# Designing a minibinder for a Cof-type HAD-IIB hydrolase

The binder covers a mostly helical surface on a Cof-type HAD-IIB family hydrolase from Mycoplasmatota, where leucine and phenylalanine lie among glutamines and charged side chains.

Target sequence: MSKIFAFDLDGTLFMQANDMHPNTQIALRNAQKLGHHNLISTGRSLPNILVSLGENVNMFSYIVASNGSVLYNTTTKQISILGNVALDAFEILFDATLNHNYIMRIDTTQETTSYLNSSQPPQWLSKQNVMDINKFKVCDQQEFKRFALQNKDQIVQMALRGPKDEIYREFLKIQEKLGQKYEVKYTNEVYVDINAKDINKWSGVKYAANKLNISTSDVYCFGDSGNDIEMLKYAGIGVAMGNATQDAKGAADIIIGDNKSDAIATFINETI

Starting binder, 71 residues: PTALDVAVDKLIDIGFGGDEDGYRAQLLAIHDDPDFPPELRRLAKEAADASGPEMDAKADIFFNAYRAYMQ

Here is the predicted structure of the unmutated complex.
């Protein structure tokens, strides 16, 4: 019986940065040889995932990107938009960015673009151990608004990034304003992520399982944090990493070792 | 900011509001201003003469030309 093994990247499949444990790579390829399917389901944008994986993309049948908004078939290279975020959300997030010293990001299937409401990187940015702003395309206000307008039907995710204490309060305000129409999530203590309604990492995995004609009862999902909760709860088997947050562990059926170990490899080898 | 930059900022703002008639009017205002570059004026008119998704597609050509001109 063919199974699906679906993985979050950061804090789950990746040990550090973009590195996968060598034993996990072997286990994923063995599962694939036996007719199982490996999937990725991540908040990262598709272009970032493709660069990060390089040739390791061939270990996976599908990639679910941007928190469920994008499905990529690794064999055909077909890209599907599973949900988009409209300009009304842009206006709310942009207003918040102008009133605070936040960073706003929009993701399409092809690129990520950011806006900074100052000529200098904010001081709070240097205190955070998350993605380096110097790796992002940053544009001025006119270019950012033009980009959003020109790509209005292809925006799959929007995000705010800000100081830890301020961004949680902003999340609550944005959830009040947009939560009826959009998925609004607080991630990594520094982001507010916006996706289309009912779009999450599980909805993307479920869509891929349907394309593969595999029952959701035969799906194993691996994760570590709050945007993994739906996958961990609704998969046939939810597997939380040892480094997972308490709410992720509470949602899962099984807890294994941390992401820096070969715990995933051990689990897969015992299951296939 | 130049008069062209101001006219383009206004066009973008109208586009966010979804006012197709206002958008067409601003494209025509760009076309009608003899101080603006002839190629940008022509592309603005081509977009203004379209509607719906075709107007959006032709406006993209205008915006790309505007960006190239500003470099």
């Amino acid at each position: 019986m063919s199974k699906i093994f679906a993985f979050d990247l950061d804090g789950t499949l990746f040990m550090q940065a973009n590195d996968m444990h060598p034993n996990t790579q072997i286990a994923l390829r063995n599962a694939q040889k036996l007719g199982h399917h490996n999937l990725i389901s991540t908040g990262r944008s598709l272009p970032n995932i493709l660069v990060s994986l390089g040739e390791n993309v061939n270990m996976f049948s599908y990639i679910v990107a941007s928190n469920g908004s994008v499905l990529y078939n690794t064999t055909t290279k077909q890209i599907s938009i599973l949900g988009n975020v409209a300009l009304d959300a842009f206006e709310i997030l942009f207003d918040a960015t102008l009133n605070h010293n936040y960073i706003m990001r929009i993701d399409t299937t092809q690129e990520t673009t950011s806006y900074l409401n100052s000529s200098q990187p904010p001081q709070w940015l240097s205190k955070q151990n998350v993605m380096d702003i110097n790796k992002f395309k940053v544009c001025d206000q006119q270019e950012f608004k033009r980009f959003a307008l020109q790509n209005k039907d292809q925006i799959v995710q929007m995000a705010l990034r800000g100081p830890k204490d301020e961004i949680y309060r902003e999340f609550l305000k944005i959830q009040e304003k947009l939560g009826q129409k959009y998925e609004v999530k607080y991630t990594n203590e520094v982001y507010v992520d916006i996706n289309a309604k009912d779009i999450n990492k599980w909805s993307g995995v479920k869509y891929a399982a349907n394309k593969l004609n595999i029952s959701t009862s035969d799906v194993y999902c691996f994760g570590d944090s709050g945007n993994d909760i739906e996958m961990l709860k609704y998969a046939g088997i939810g597997v939380a990493m040892g480094n997972a947050t308490q709410d992720a562990k509470g949602a899962a059926d099984i807890i294994i070792g941390d992401n820096k170990s070969d715990a995933i490899a051990t689990f897969i080898n015992e299951t296939i | 900011p130049t008069a062209l930059d101001v006219a383009v900022d206004k066009l973008i703002d109208i586009g966010f509001g979804g006012d197709e008639d206002g958008y067409r009017a601003q494209l025509l205002a760009i076309h009608d201003d003899p101080d603006f570059p002839p190629e940008l004026r022509r592309l603005a008119k081509e977009a203004a003469d379209a509607s719906g998704p075709e107007m959006d597609a032709k406006a993209d050509i205008f915006f790309n030309a505007y960006r190239a001109y500003m470099q």

Binder helices 1 and 4 face this surface. Each candidate mutates the parent, meaning the best design so far. All structures and binding changes here are computational predictions rather than experimental observations.

## Around target Gln142 and Arg146

What happens when Asp5Glu in helix 1 is paired with Asp60Asn in helix 4?

Result: The candidate is predicted to bind better and becomes the parent. Binder Asp5 only grazes target Gln142, whereas Glu5 makes a backbone hydrogen bond to it. Binder Asn60, like the aspartate, hydrogen-bonds to target Gln150, now to its backbone, and binder Asn64 gains a bond to that glutamine. Neither mutation can be credited separately.

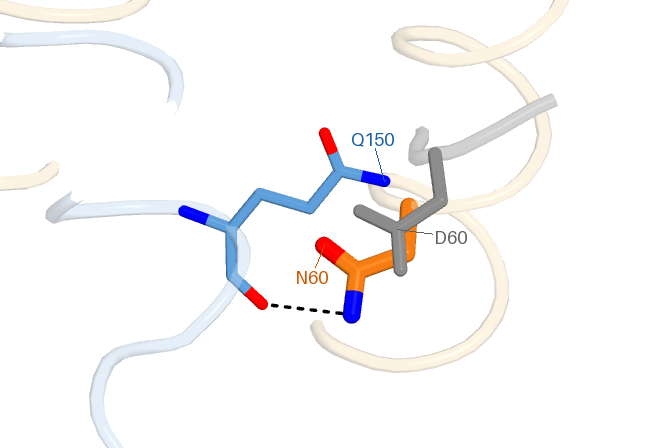
Asp60Asn beside target Gln150, with the old side chain gray, the new one orange and target residues blue. Throughout, dashed lines are the polar contacts of just the one model drawn; the discussion ignores those that don't recur across predictions.

How does Ile12Gln in helix 1 fare?

Result: It is predicted to bind far more weakly. Binder Ile12 rests against target Lys145, Arg146 and Leu149, while the mutant cannot be placed reliably. Lysine and arginine have long hydrocarbon stems, which probably favor a nonpolar neighbor over an amide.

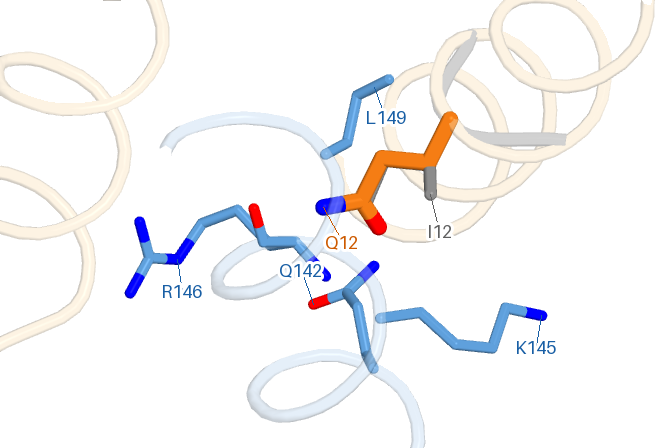
Ile12Gln laid onto the parent's pose, with target Gln142, Lys145, Arg146 and Leu149.

What does Arg67Val do in helix 4?

Result: This is a far better predicted binder, and Val67 is carried forward. Binder Arg67 forms a salt bridge with target Glu143 but sits near the positive Lys137 and Arg146. Valine instead nestles against target Arg146, and binder Ile12 gains contact with target Gln142. Relief of charge repulsion plausibly outweighs the lost bridge.

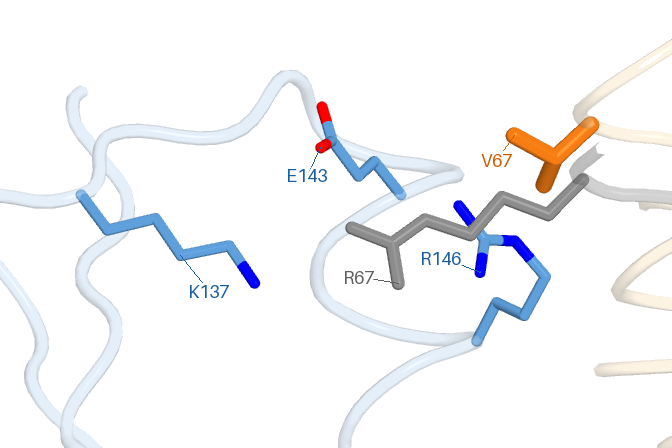
Arg67Val with target Lys137, Glu143 and Arg146.

What follows from Asp9His in helix 1?

Result: The mutation is predicted to be deleterious, so Asp9 stays. Histidine still touches target Gln142 but lacks aspartate's hydrogen bond, and binder Glu5, Ile12 and Tyr66 lose their links to that glutamine. A bulkier, largely uncharged ring may suit this spot, near target Lys145, less well than a small acid.

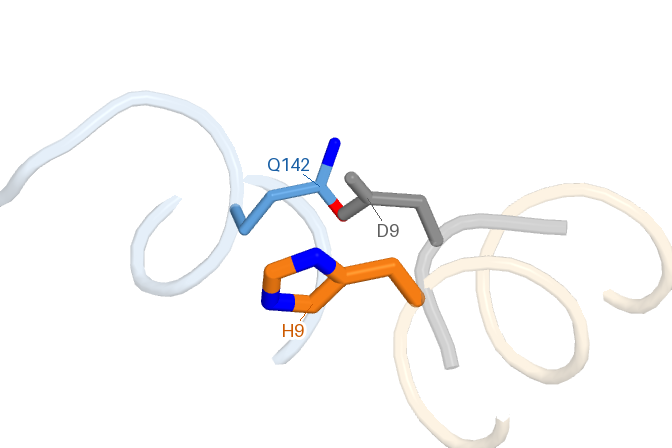
Asp9His beside target Gln142.

## Where helix 4 meets target Gln150

How do Glu5Arg in helix 1 and Phe63Tyr in helix 4 work together?

Result: The pair is predicted to be neutral and is not kept. Binder residue 5 trades its backbone hydrogen bond to target Gln142 for a salt bridge with target Asp140. Either ring at 63 covers target Arg146, Leu149 and Gln150. Binder Asp9, Ile12 and Tyr66 lose interactions with target Gln142, so such losses need not carry a net cost.

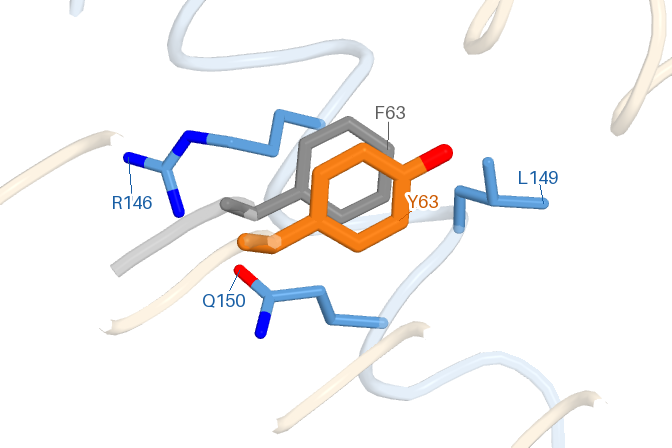
Phe63Tyr with target Arg146, Leu149 and Gln150.

What about Asn60Trp in helix 4?

Result: The candidate is predicted to bind far worse. Tryptophan lies against target Gln150, as asparagine does, and makes a backbone hydrogen bond to it. Binder Asp56 now sits near the similarly negative target Asp153. The large ring may force an awkward fit, though the contacts hardly explain so large a drop.

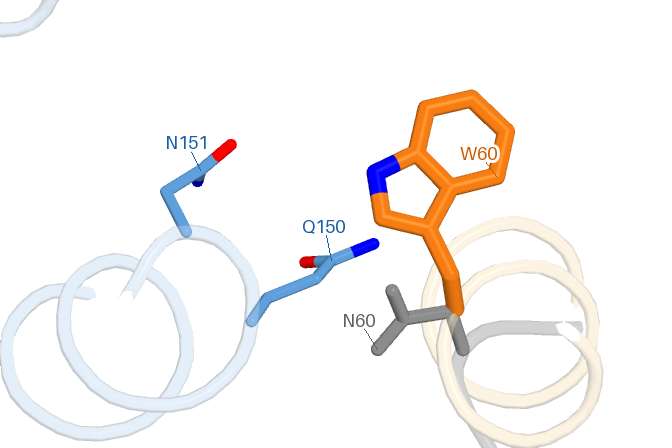
Asn60Trp with target Gln150 and Asn151.

One turn along the helix, what is the effect of Phe63Glu?

Result: It gives a much poorer predicted binder. The parent's ring spans target Arg146, Leu149 and Gln150, and with glutamate no dependable binding arrangement emerges. Despite the nearby arginine, this site seems to need broad nonpolar packing more than an opposite charge.

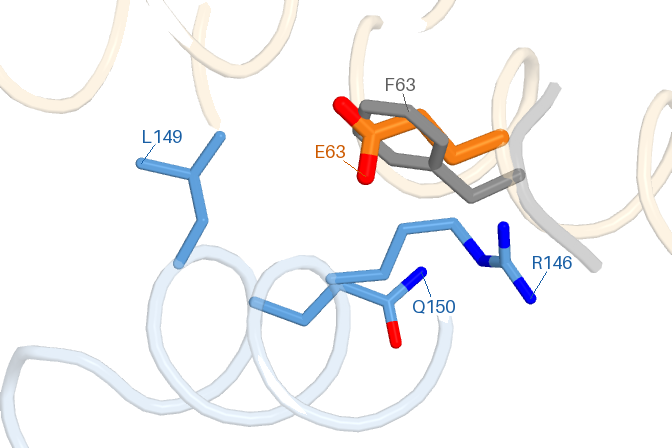
Phe63Glu with target Arg146, Leu149 and Gln150.

## The patch around target Leu149

How does the interface respond to Phe16Leu in helix 1?

Result: This candidate is predicted to bind more tightly and takes over as parent. Leucine keeps phenylalanine's contacts with target Leu87, Phe90, Lys145 and Leu149, dropping the one with Glu91. Binder Asp9 exchanges packing against target Gln142 for a salt bridge to target Lys145, and binder Tyr23 reaches target Leu149. The smaller hydrophobic side chain may let its neighbors settle closer.

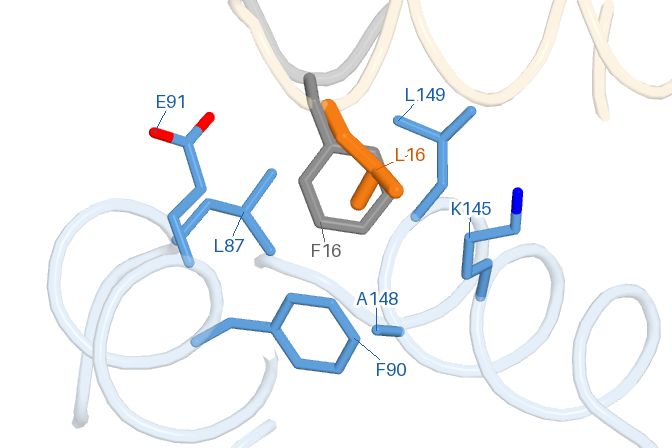
Phe16Leu among target Leu87, Phe90, Glu91, Lys145, Ala148 and Leu149.

What comes of Tyr23Leu in helix 2?

Result: Predicted binding is about the same, and the parent stays. Binder Tyr23 leans on target Leu149, while leucine finds no lasting partner, suggesting that this contact contributes little.

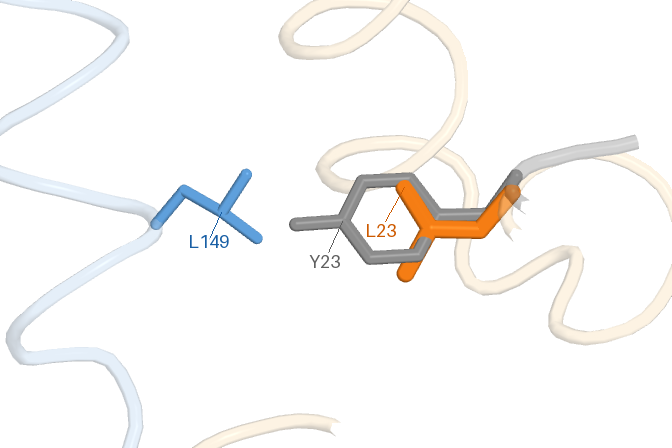
Tyr23Leu beside target Leu149.

And Tyr23Val in helix 2 combined with Tyr66Leu in helix 4?

Result: Together they are predicted to be deleterious, and both tyrosines stay. The binder loses Tyr23's contact with target Leu149, Tyr66's hydrogen bond to target Gln142 and Val67's packing against target Arg146. Neither new residue consistently reaches the target. The tolerance of Leu23 points toward position 66, but valine is a poorer helix former than leucine, so either mutation could contribute.

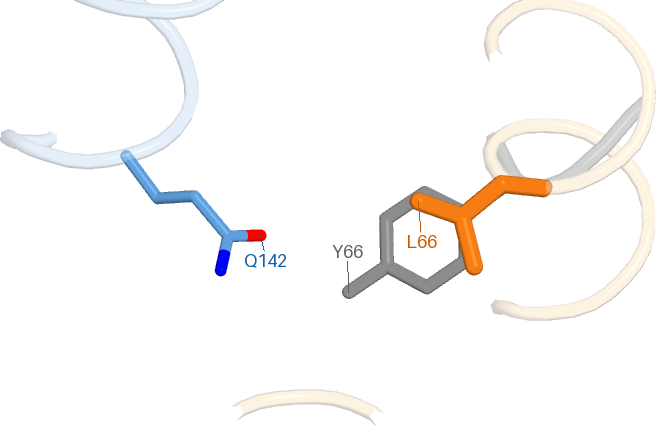
Tyr66Leu beside target Gln142.

## Along the target helix from Lys145 to Gln150

What does Asn64Thr change in helix 4?

Result: It is predicted to be neutral and is not adopted. Binder Asn64 hydrogen-bonds to target Gln150, whereas threonine makes no persistent contact. Water competes for such bonds, which may explain why this one seems dispensable.

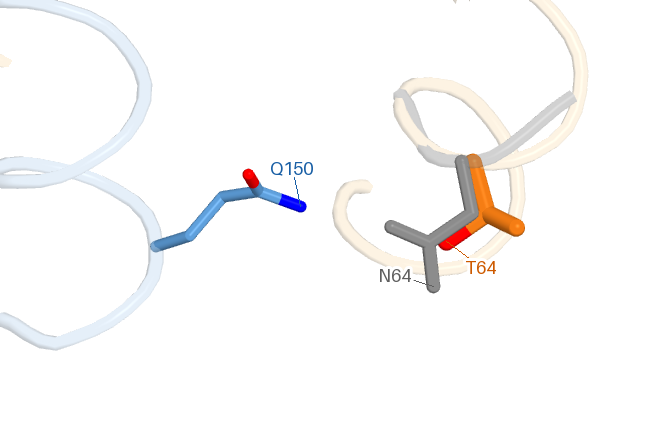
Asn64Thr beside target Gln150.

Back in helix 1, how does Ile12Lys fare?

Result: The candidate is predicted to bind far worse. Isoleucine fits against target Gln142, Lys145 and Arg146, but the lysine variant has no trustworthy placement. Charge repulsion may contribute, although uncharged glutamine also fares badly, making lost hydrophobic packing the likelier shared cause.

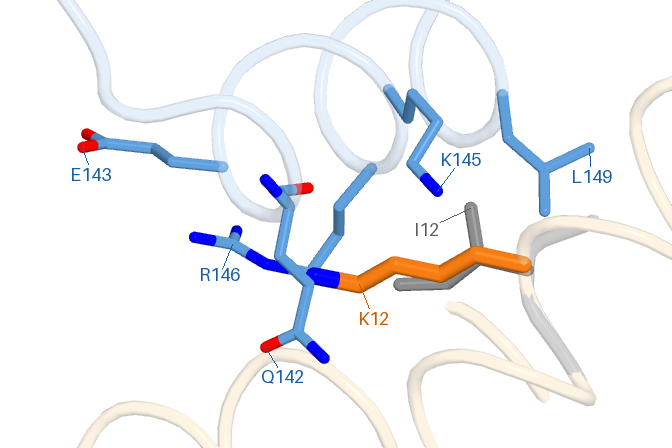
Ile12Lys laid onto the parent's pose, with target Gln142, Glu143, Lys145, Arg146 and Leu149.

What happens with Asn60Lys in helix 4?

Result: It is predicted to bind about as well as the parent, which is retained. Asparagine contacts target Gln150 and bonds to its backbone, while lysine only brushes it, and binder Asn64 loses its bond there too. A flexible lysine can perhaps swing aside where a rigid tryptophan cannot.

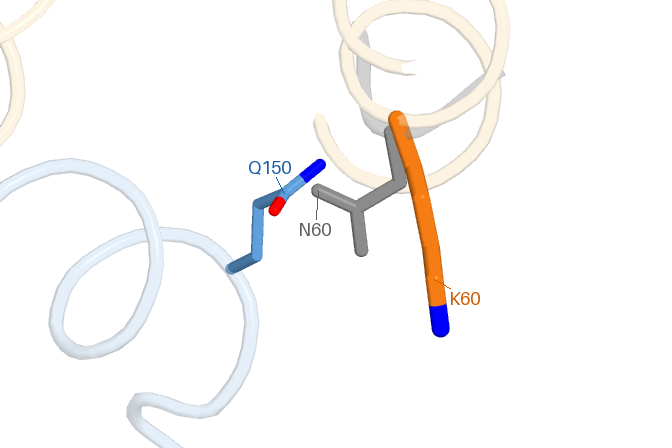
Asn60Lys beside target Gln150.

What does Phe63Tyr in helix 4 do by itself?

Result: The mutation is predicted to be neutral, so Phe63 remains. Both rings lie across target Arg146, Leu149 and Gln150, and the added hydroxyl appears to matter little.

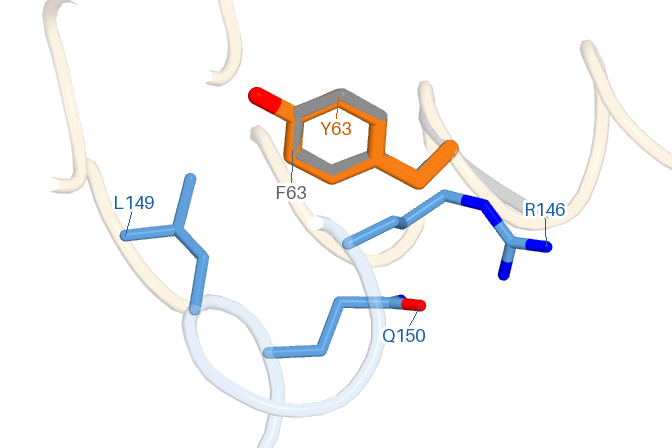
Phe63Tyr as a single mutation, with target Arg146, Leu149 and Gln150.

## The whole interface

The best design carries Asp5Glu, Phe16Leu, Asp60Asn and Arg67Val. It is predicted to bind far better than the start, with a confidently modelled interface.

Final binder: PTALEVAVDKLIDIGLGGDEDGYRAQLLAIHDDPDFPPELRRLAKEAADASGPEMDAKANIFFNAYVAYMQ

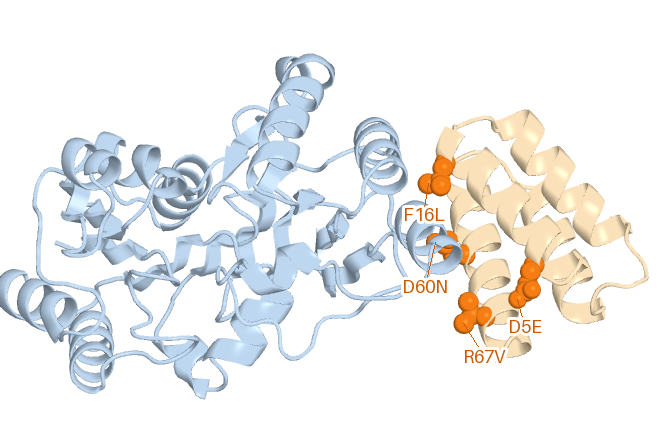
The final complex, with the target pale blue, the binder pale orange and side chains that differ from the start as orange spheres.

The predictions favor a binder that lays nonpolar side chains over target Lys145, Arg146, Leu149 and their neighbors. That means isoleucine at binder position 12, an aromatic ring at 63, leucine over phenylalanine at 16, and valine over arginine at 67.

Around this core, the favored design pairs binder Asp9 and Asp13 with target Lys145, and binder Asp56 with target Lys152, though only Asp9 is probed by mutation. Binder Tyr66 may be worth keeping, while positions 5, 23 and 64 appear more forgiving. The predictions argue against polar or charged residues at binder position 12, an acid at 63, histidine at 9, a bulky ring at 60, and a positive charge at 67 beside target Arg146.